# A helical minibinder against an Acidimicrobiales ATP-binding protein

The starting design is a 66-residue minibinder that lays its first and third helices against an ATP-binding protein from Acidimicrobiales. All structures and binding effects described here are computed, not measured.

Target sequence, possibly one domain of the protein: MPTHAELRIPTDPRLLRVARVTAAAVAAELPYTVQDIEDLRVAVDELAAAAIDGCGPDGSLELRFEVSDDELVVSGRVPGAGAPTELHPVAVDLLGLVANGHSLGVDGDDRVFSFTKRSGATAP

Starting binder: SLNYFERRRMAREEVRKVVKEYIRSGGRPSFKKLEKEIKKIGEKYGLEDYLERVGKEIIRFLKSQQ

Co-folded model of the target and the binder:
């Protein structure tokens, strides 16, 4: 894995914008279309919001952005947050359109998510 | 008095309803009108940026079903 970035922000929905901007900035050096970047923004927002839902303001959202070839893997962890609320059916459908696979669940006591976005994979 | 997550949940449920009605009506009158309705939901809940993005992707999703 030649390139990655890490971000840690509070579990505060007002700071989800930082996650979206970081994802777009990391992706700017990849052969992504404008639509791919917008898809990234949606995927990050849906999963990060789901990850921090129910966590008061004192939690920590830890994000990792891993770039290789034409693929970005975004993963997140909220230490100690436990099981997430199930994603709304609309969110599940959107993630299927904007990302190339995703997960949301637990690793021990930590709430975790990931998704993959490949260049041009979302072209209709 | 609603927090951000409550507003998102309510907005998504309203979006689901308008999309369901759009589909039930045979896709009438247009994707443009559906997108406008989703935008209005965003305004109602103070989620304009979020629902603008969601609306674009929902329209794209519906087109992919054809």
């Amino acid at each position: 894995m030649p390139t990655h970035a890490e971000l840690r922000i509070p579990t505060d929905p007002r700071l989800l914008r930082v996650a979206r901007v970081t994802a777009a900035a990391v992706a700017a050096e990849l052969p992504y279309t404008v639509q791919d970047i917008e898809d990234l923004r949606v995927a990050v927002d849906e999963l990060a919001a789901a990850a921090i839902d129910g966590c008061g303001p004192d939690g920590s959202l830890e994000l990792r952005f891993e770039v290789s070839d034409d693929e970005l893997v975004v993963s997140g962890r909220v230490p100690g947050a436990g099981a997430p609320t199930e994603l709304h059916p609309v969110a599940v459908d959107l993630l299927g359109l904007v990302a190339n696979g995703h997960s949301l669940g637990v690793d021990g006591d930590d709430r975790v998510f990931s998704f993959t976005k490949r260049s041009g994979a979302t072209a209709p | 008095s609603l927090n951000y997550f409550e507003r998102r949940r309510m907005a998504r449920e309203e979006v689901r309803k308008v999309v369901k009605e759009y589909i039930r009506s045979g896709g009438r009158p247009s994707f443009k009108k559906l997108e406008k309705e989703i935008k209005k939901i965003g305004e109602k809940y103070g989620l304009e940026d979020y629902l603008e993005r969601v609306g674009k992707e929902i329209i794209r999703f519906l087109k992919s079903q054809q």

On binder helix 1, Tyr4 and Phe5 cover a largely nonpolar target patch that includes Pro13, Leu16, Ala49 and Ile52. The binder's Arg8, Arg9 and Arg12 form salt bridges along an acidic stretch of the target, made of Asp45, Glu46 and Asp53. Binder helix 3 rests against the target's Val42, Leu94, Leu97 and Val98, and brings its own Glu57 and Arg60 up to target Gln35 and Asp39.

Each trial changes the parent, meaning the best binder design so far, and is compared with it.

## The nonpolar patches and their polar borders

Trial 1 combines Ile58→Leu with Arg60→Gln, and predicted binding worsens sharply. In the parent, Ile58 only grazes target Leu94, whereas Arg60 lies against target Gln35 and Leu97 and pairs with Asp39. The variant cannot be placed reliably on the target. Losing the salt bridge is a plausible cause, but the two changes are not separated.

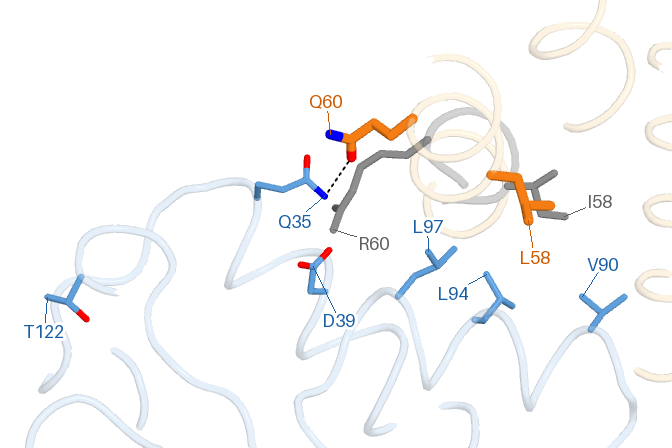
Arg60→Gln and Ile58→Leu near target Gln35, Asp39, Leu94 and Leu97, with old side chains gray, new ones orange and target residues blue. These views use one predicted model apiece and draw its polar contacts as dashes; the text follows the consensus of the predictions, so the two can differ.

In trial 2, the Tyr4→Lys variant is severely impaired in modelled binding. The tyrosine ring covers target Pro13 and Leu16, and with lysine no dependable bound arrangement emerges. A flexible, charged side chain is probably a poor cover for this nonpolar surface.

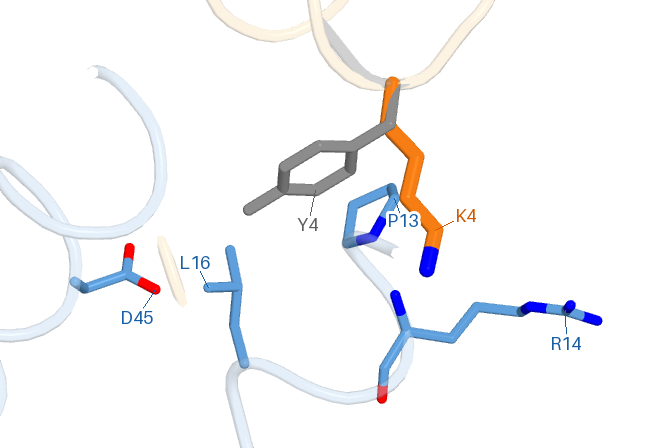
Tyr4→Lys, overlaid on the parent's pose, with target Pro13, Arg14, Leu16 and Asp45.

Following Tyr50→Phe in trial 3, the complex shows essentially unchanged predicted binding. Removing the hydroxyl removes a hydrogen bond to target Glu46, and the ring now only brushes that residue and Asp45. Elsewhere, binder Arg12 gains contact with target Ala91, and binder Glu57 nears the like-charged target Glu38. The hydrogen bond appears dispensable, but the change is not kept.

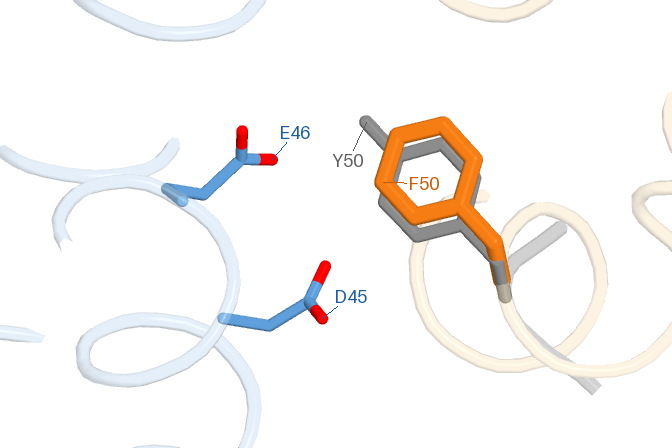
Tyr50→Phe beside target Asp45 and Glu46.

Trial 4 evaluates Phe5→Ile with Phe61→Glu, and the prediction is strongly unfavorable. Phe5 normally sits among target Pro13, Ala49, Ile52 and Asp53, while Phe61 leans on target Leu97. The variant's placement is uncertain. Both helices lose an aromatic contact, and either loss could be responsible.

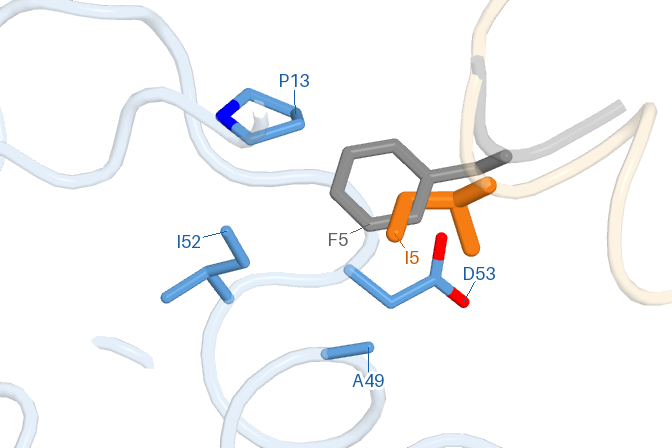
Phe5→Ile among target Pro13, Ala49, Ile52 and Asp53.

Built into the parent in trial 5, Arg60→Glu greatly loosens predicted binding. The arginine's salt bridge to target Asp39 becomes impossible, and no convincing complex is found. Reversing the charge probably turns attraction into repulsion, and may also cost the contacts with target Gln35 and Leu97.

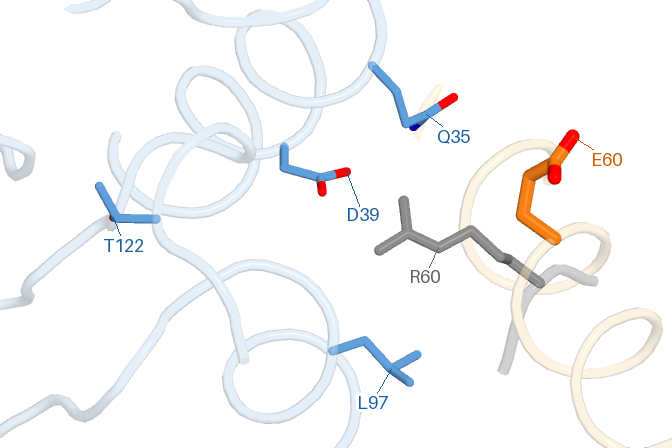
Arg60→Glu near target Gln35, Asp39 and Leu97.

## Along helix 1

In trial 6, Ser25→Asn is predicted to leave the binder about as good as the parent. Neither side chain makes lasting contact with the target, so this exchange of small polar residues presumably has little to act on. Serine stays.

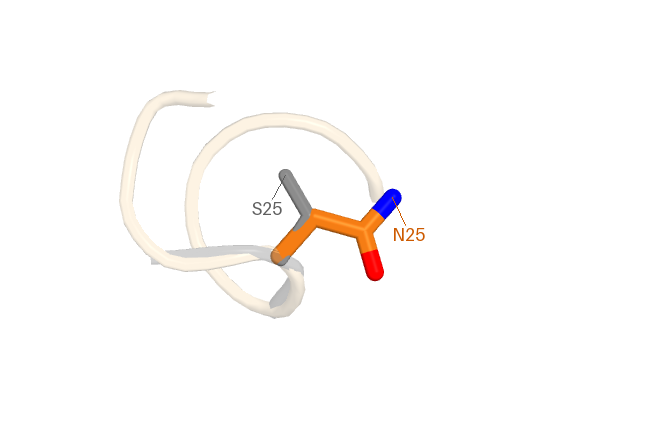
Ser25→Asn, with no target residue close enough to be drawn.

Trial 7 concerns Phe5→Leu alone, and computed binding falls steeply. Leucine is still hydrophobic, yet the variant has no well-defined position on the target. The site formed by target Pro13, Ala49, Ile52 and Asp53 seems to need the breadth of a flat ring, which a branched side chain lacks.

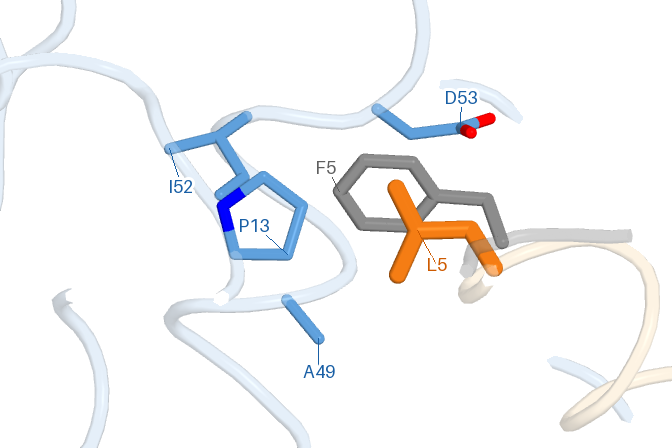
Phe5→Leu with target Pro13, Ala49, Ile52 and Asp53.

In trial 8, the variant carrying Arg8→Leu and Lys56→His is greatly impaired in predicted binding. Arg8 bridges to target Asp45 and Glu46 and lies over Ala49, while Lys56 scarcely reaches target Glu38. The new contacts cannot be trusted. Leucine's inability to pair with acids makes position 8 the likelier cause, though neither change is tested alone.

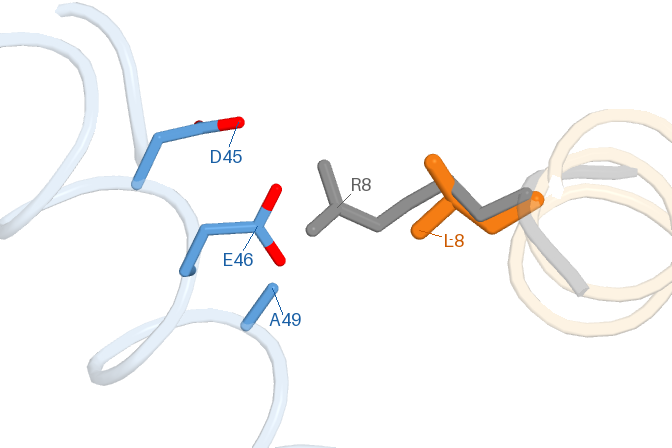
Arg8→Leu, overlaid on the parent's pose, with target Asp45, Glu46 and Ala49.

After Glu13→Asp in trial 9, modelled binding stays about the same. The shorter acid still hydrogen-bonds to target His88. Nearby, binder Arg16 shifts from target His88 to Pro89, and binder Arg12 picks up target Val90. This region apparently accommodates either length of acid, and the parent keeps glutamate.

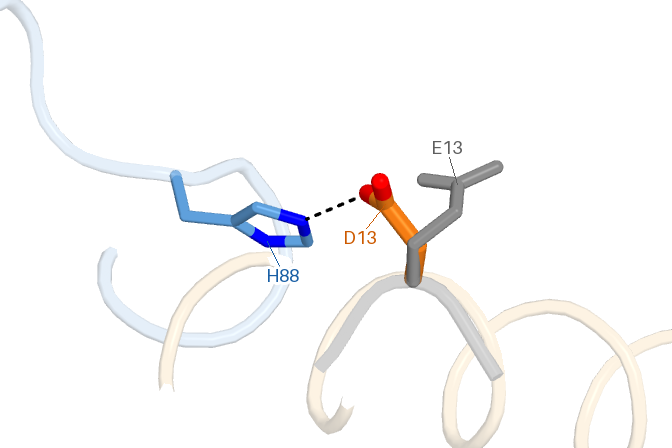
Glu13→Asp beside target His88.

Trial 10 tests Tyr4→Trp with Arg8→Tyr, and the computed verdict is heavily unfavorable. No reliable bound structure results. Tryptophan may be too bulky where tyrosine meets target Pro13 and Leu16, and a tyrosine at position 8 cannot form salt bridges with target Asp45 and Glu46. Their separate shares are unknown.

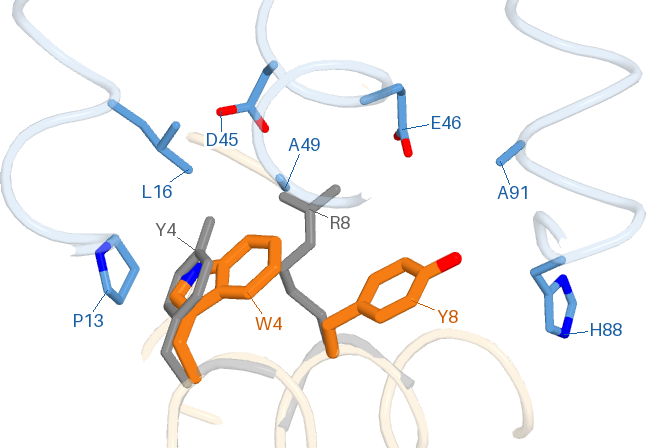
Arg8→Tyr and Tyr4→Trp, overlaid on the parent's pose, near target Pro13, Leu16, Asp45, Glu46 and Ala49.

## The charged face of helix 3 and the Phe5 site

Introduced in trial 11, Arg53→Thr loosens predicted binding. Arginine lies against target Arg20 and Val42, despite sharing a charge with the former, whereas threonine only skims Val42. The long side chain's packing seems to be worth more than relief from the repulsion.

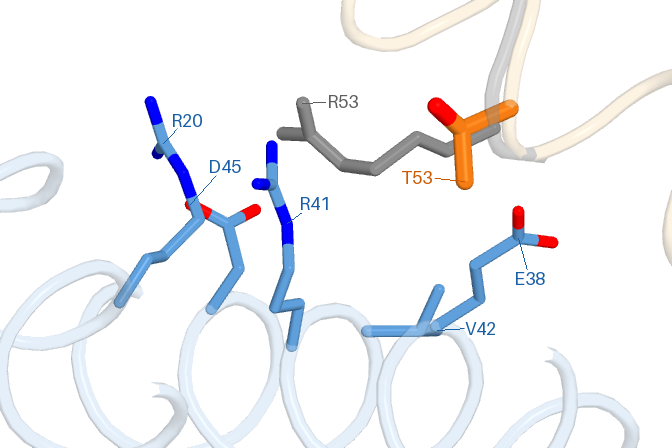
Arg53→Thr with target Arg20, Glu38, Arg41, Val42 and Asp45.

Against the parent, Glu57→Asp in trial 12 is predicted to give a poorer binder. Glu57 hydrogen-bonds to target Gln35 and touches Val98, but sits near the negative Asp39. The variant's fit is unresolved. Aspartate plausibly keeps the unfavorable charge while losing the reach needed for the useful contacts.

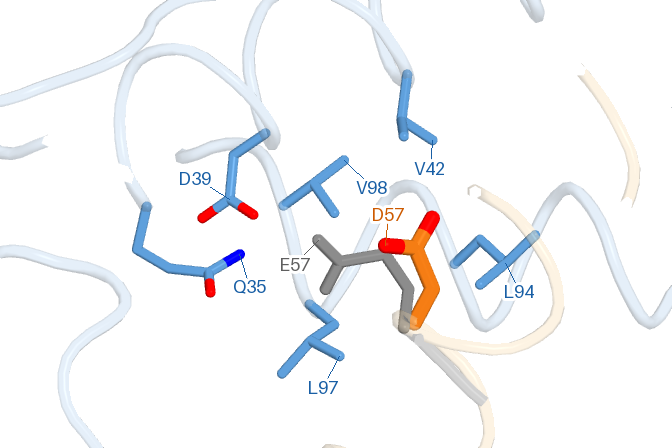
Glu57→Asp, overlaid on the parent's pose, near target Gln35, Asp39 and Val98.

Trial 13 makes the change Phe5→Met, and predicted binding is far worse. The ring's contacts around target Pro13, Ala49 and Ile52 give way to no clear binding mode. Flexible methionine does not stand in for phenylalanine, just as leucine does not, suggesting that shape matters here as well as hydrophobicity.

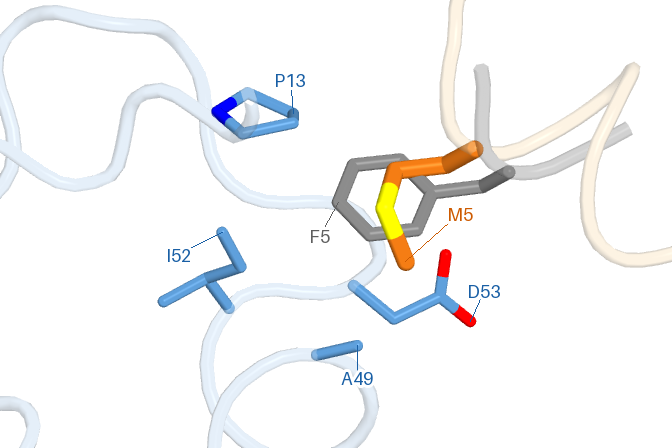
Phe5→Met among target Pro13, Ala49, Ile52 and Asp53.

In trial 14, the variant with Arg53→His and Arg60→Glu is badly impaired in computed binding. It replaces both the arginine lying on target Arg20 and Val42 and the one paired with target Asp39, and cannot be positioned with confidence. Arg60→Glu is already very damaging alone, so little can be inferred about histidine.

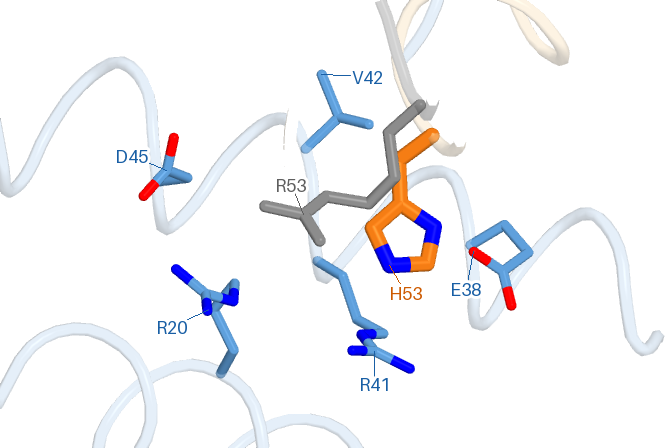
Arg53→His with target Arg20, Glu38, Arg41, Val42 and Asp45.

Following Glu57→Arg in trial 15, the complex shows greatly improved predicted binding. Where glutamate places a like charge beside target Asp39, arginine forms a salt bridge. It also lies along target Leu94 and Val98 and hydrogen-bonds to the backbone of Leu97. Target Gln35, the glutamate's former partner, now hydrogen-bonds to binder Arg60. Complementary charge and longer reach probably both contribute, which fits the decline with the short, acidic aspartate. This variant becomes the parent.

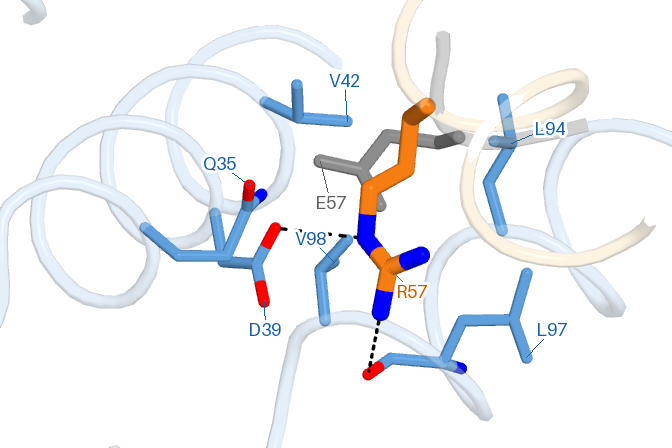
Glu57→Arg with target Gln35, Asp39, Leu94, Leu97 and Val98.

## The surface between target Glu46 and Leu94

Trial 16 evaluates Arg12→Tyr, and the prediction is neutral. Arginine forms a salt bridge with target Glu46 and touches His88. Tyrosine hydrogen-bonds to Glu46 instead and spreads across target His88, Val90, Ala91 and Leu94. Binder Glu13 gains a backbone hydrogen bond with target His88, while binder Tyr50 shifts its packing from target Glu46 to Asp45. Broader contact may simply offset the lost charge pair, and the parent stands.

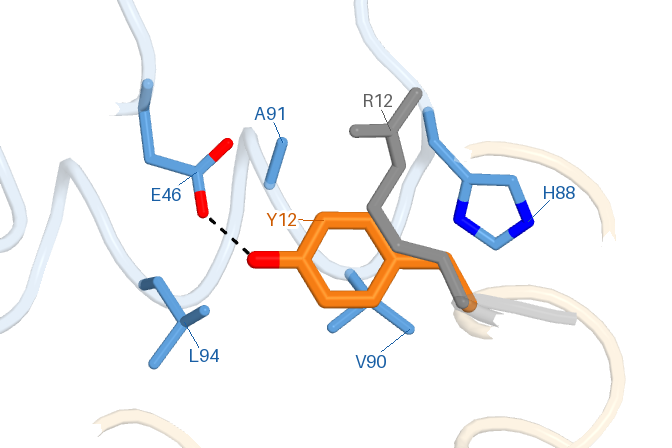
Arg12→Tyr with target Glu46, His88, Val90, Ala91 and Leu94.

Placed in the parent in trial 17, Val54→Tyr greatly weakens modelled binding. Valine rests on target Leu94, and tyrosine keeps that contact while adding Val90, so the contacts do not explain the loss. One possibility is that the large ring disturbs how the helices sit.

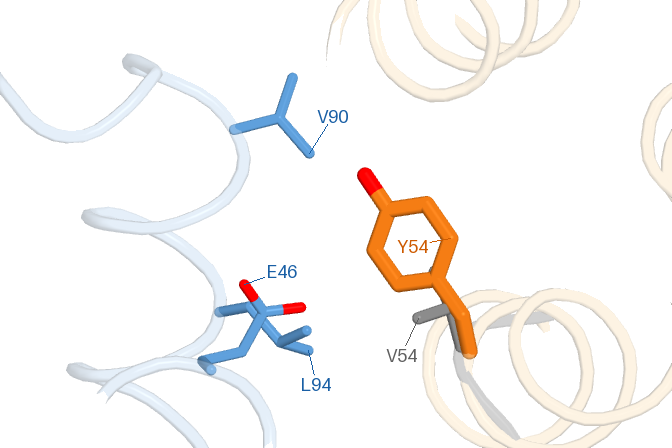
Val54→Tyr near target Glu46, Val90 and Leu94.

In trial 18, Arg12→Tyr together with Tyr50→Glu is predicted to make a better binder than the parent. Tyr12 again trades the salt bridge with target Glu46 for a hydrogen bond, and covers His88, Val90 and Ala91. Glu50 gives up Tyr50's hold on target Glu46 and makes only glancing contact with Asp45. Binder Glu13 gains the backbone hydrogen bond with target His88, and binder Arg53 settles against target Arg41 and Val42.

Because Arg12→Tyr alone is neutral, Glu50 appears to help in its presence, although Glu50 is never tested alone. Its own contacts do not show why. Removing the ring at position 50 may let the binder's Tyr12 and Arg53 sit better. Both changes are kept.

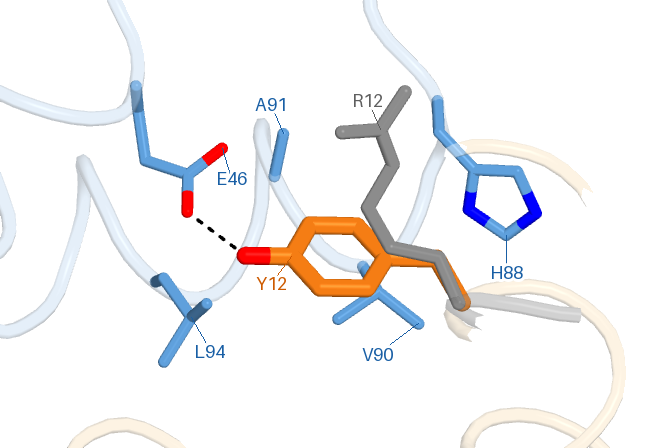
Arg12→Tyr among target Glu46, His88, Val90, Ala91 and Leu94.

## The interface as a whole

The best design carries Arg12→Tyr, Tyr50→Glu and Glu57→Arg. Its interface is modelled with confidence, and its predicted binding is far better than that of the starting design.

Final binder: SLNYFERRRMAYEEVRKVVKEYIRSGGRPSFKKLEKEIKKIGEKYGLEDELERVGKRIIRFLKSQQ

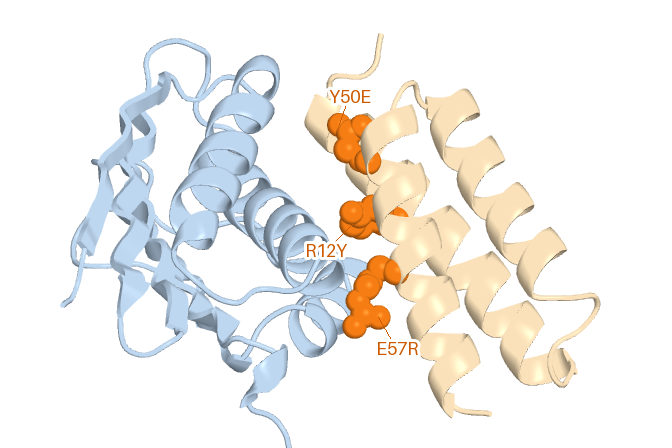
The final complex, with the target pale blue, the binder pale orange and the side chains that differ from the start as orange spheres.

On binder helix 1, the predictions favor Tyr4 and Phe5 over the nonpolar patch around target Pro13, with Arg8 and Arg9 retained opposite target Glu46 and Asp53. The case for Arg8 rests on paired changes, and that for Arg9 on contacts alone. Binder position 13 accepts either acid beside target His88. Position 12 accepts arginine or tyrosine, and the best result pairs tyrosine there with glutamate at position 50.

On binder helix 3, they favor long, positive side chains: Arg57 paired with target Asp39, Arg60 beside target Gln35, and Arg53 across target Val42, where it finally also bridges to Asp45. The binder's compact Val54 and aromatic Phe61 cover target Leu94 and Leu97, respectively.

Within the binder, the predictions argue against lysine at position 4, nonaromatic replacements at 5, a short side chain such as threonine at 53, a bulky ring at 54, and acids at 57 or 60, where the target already presents a negative charge.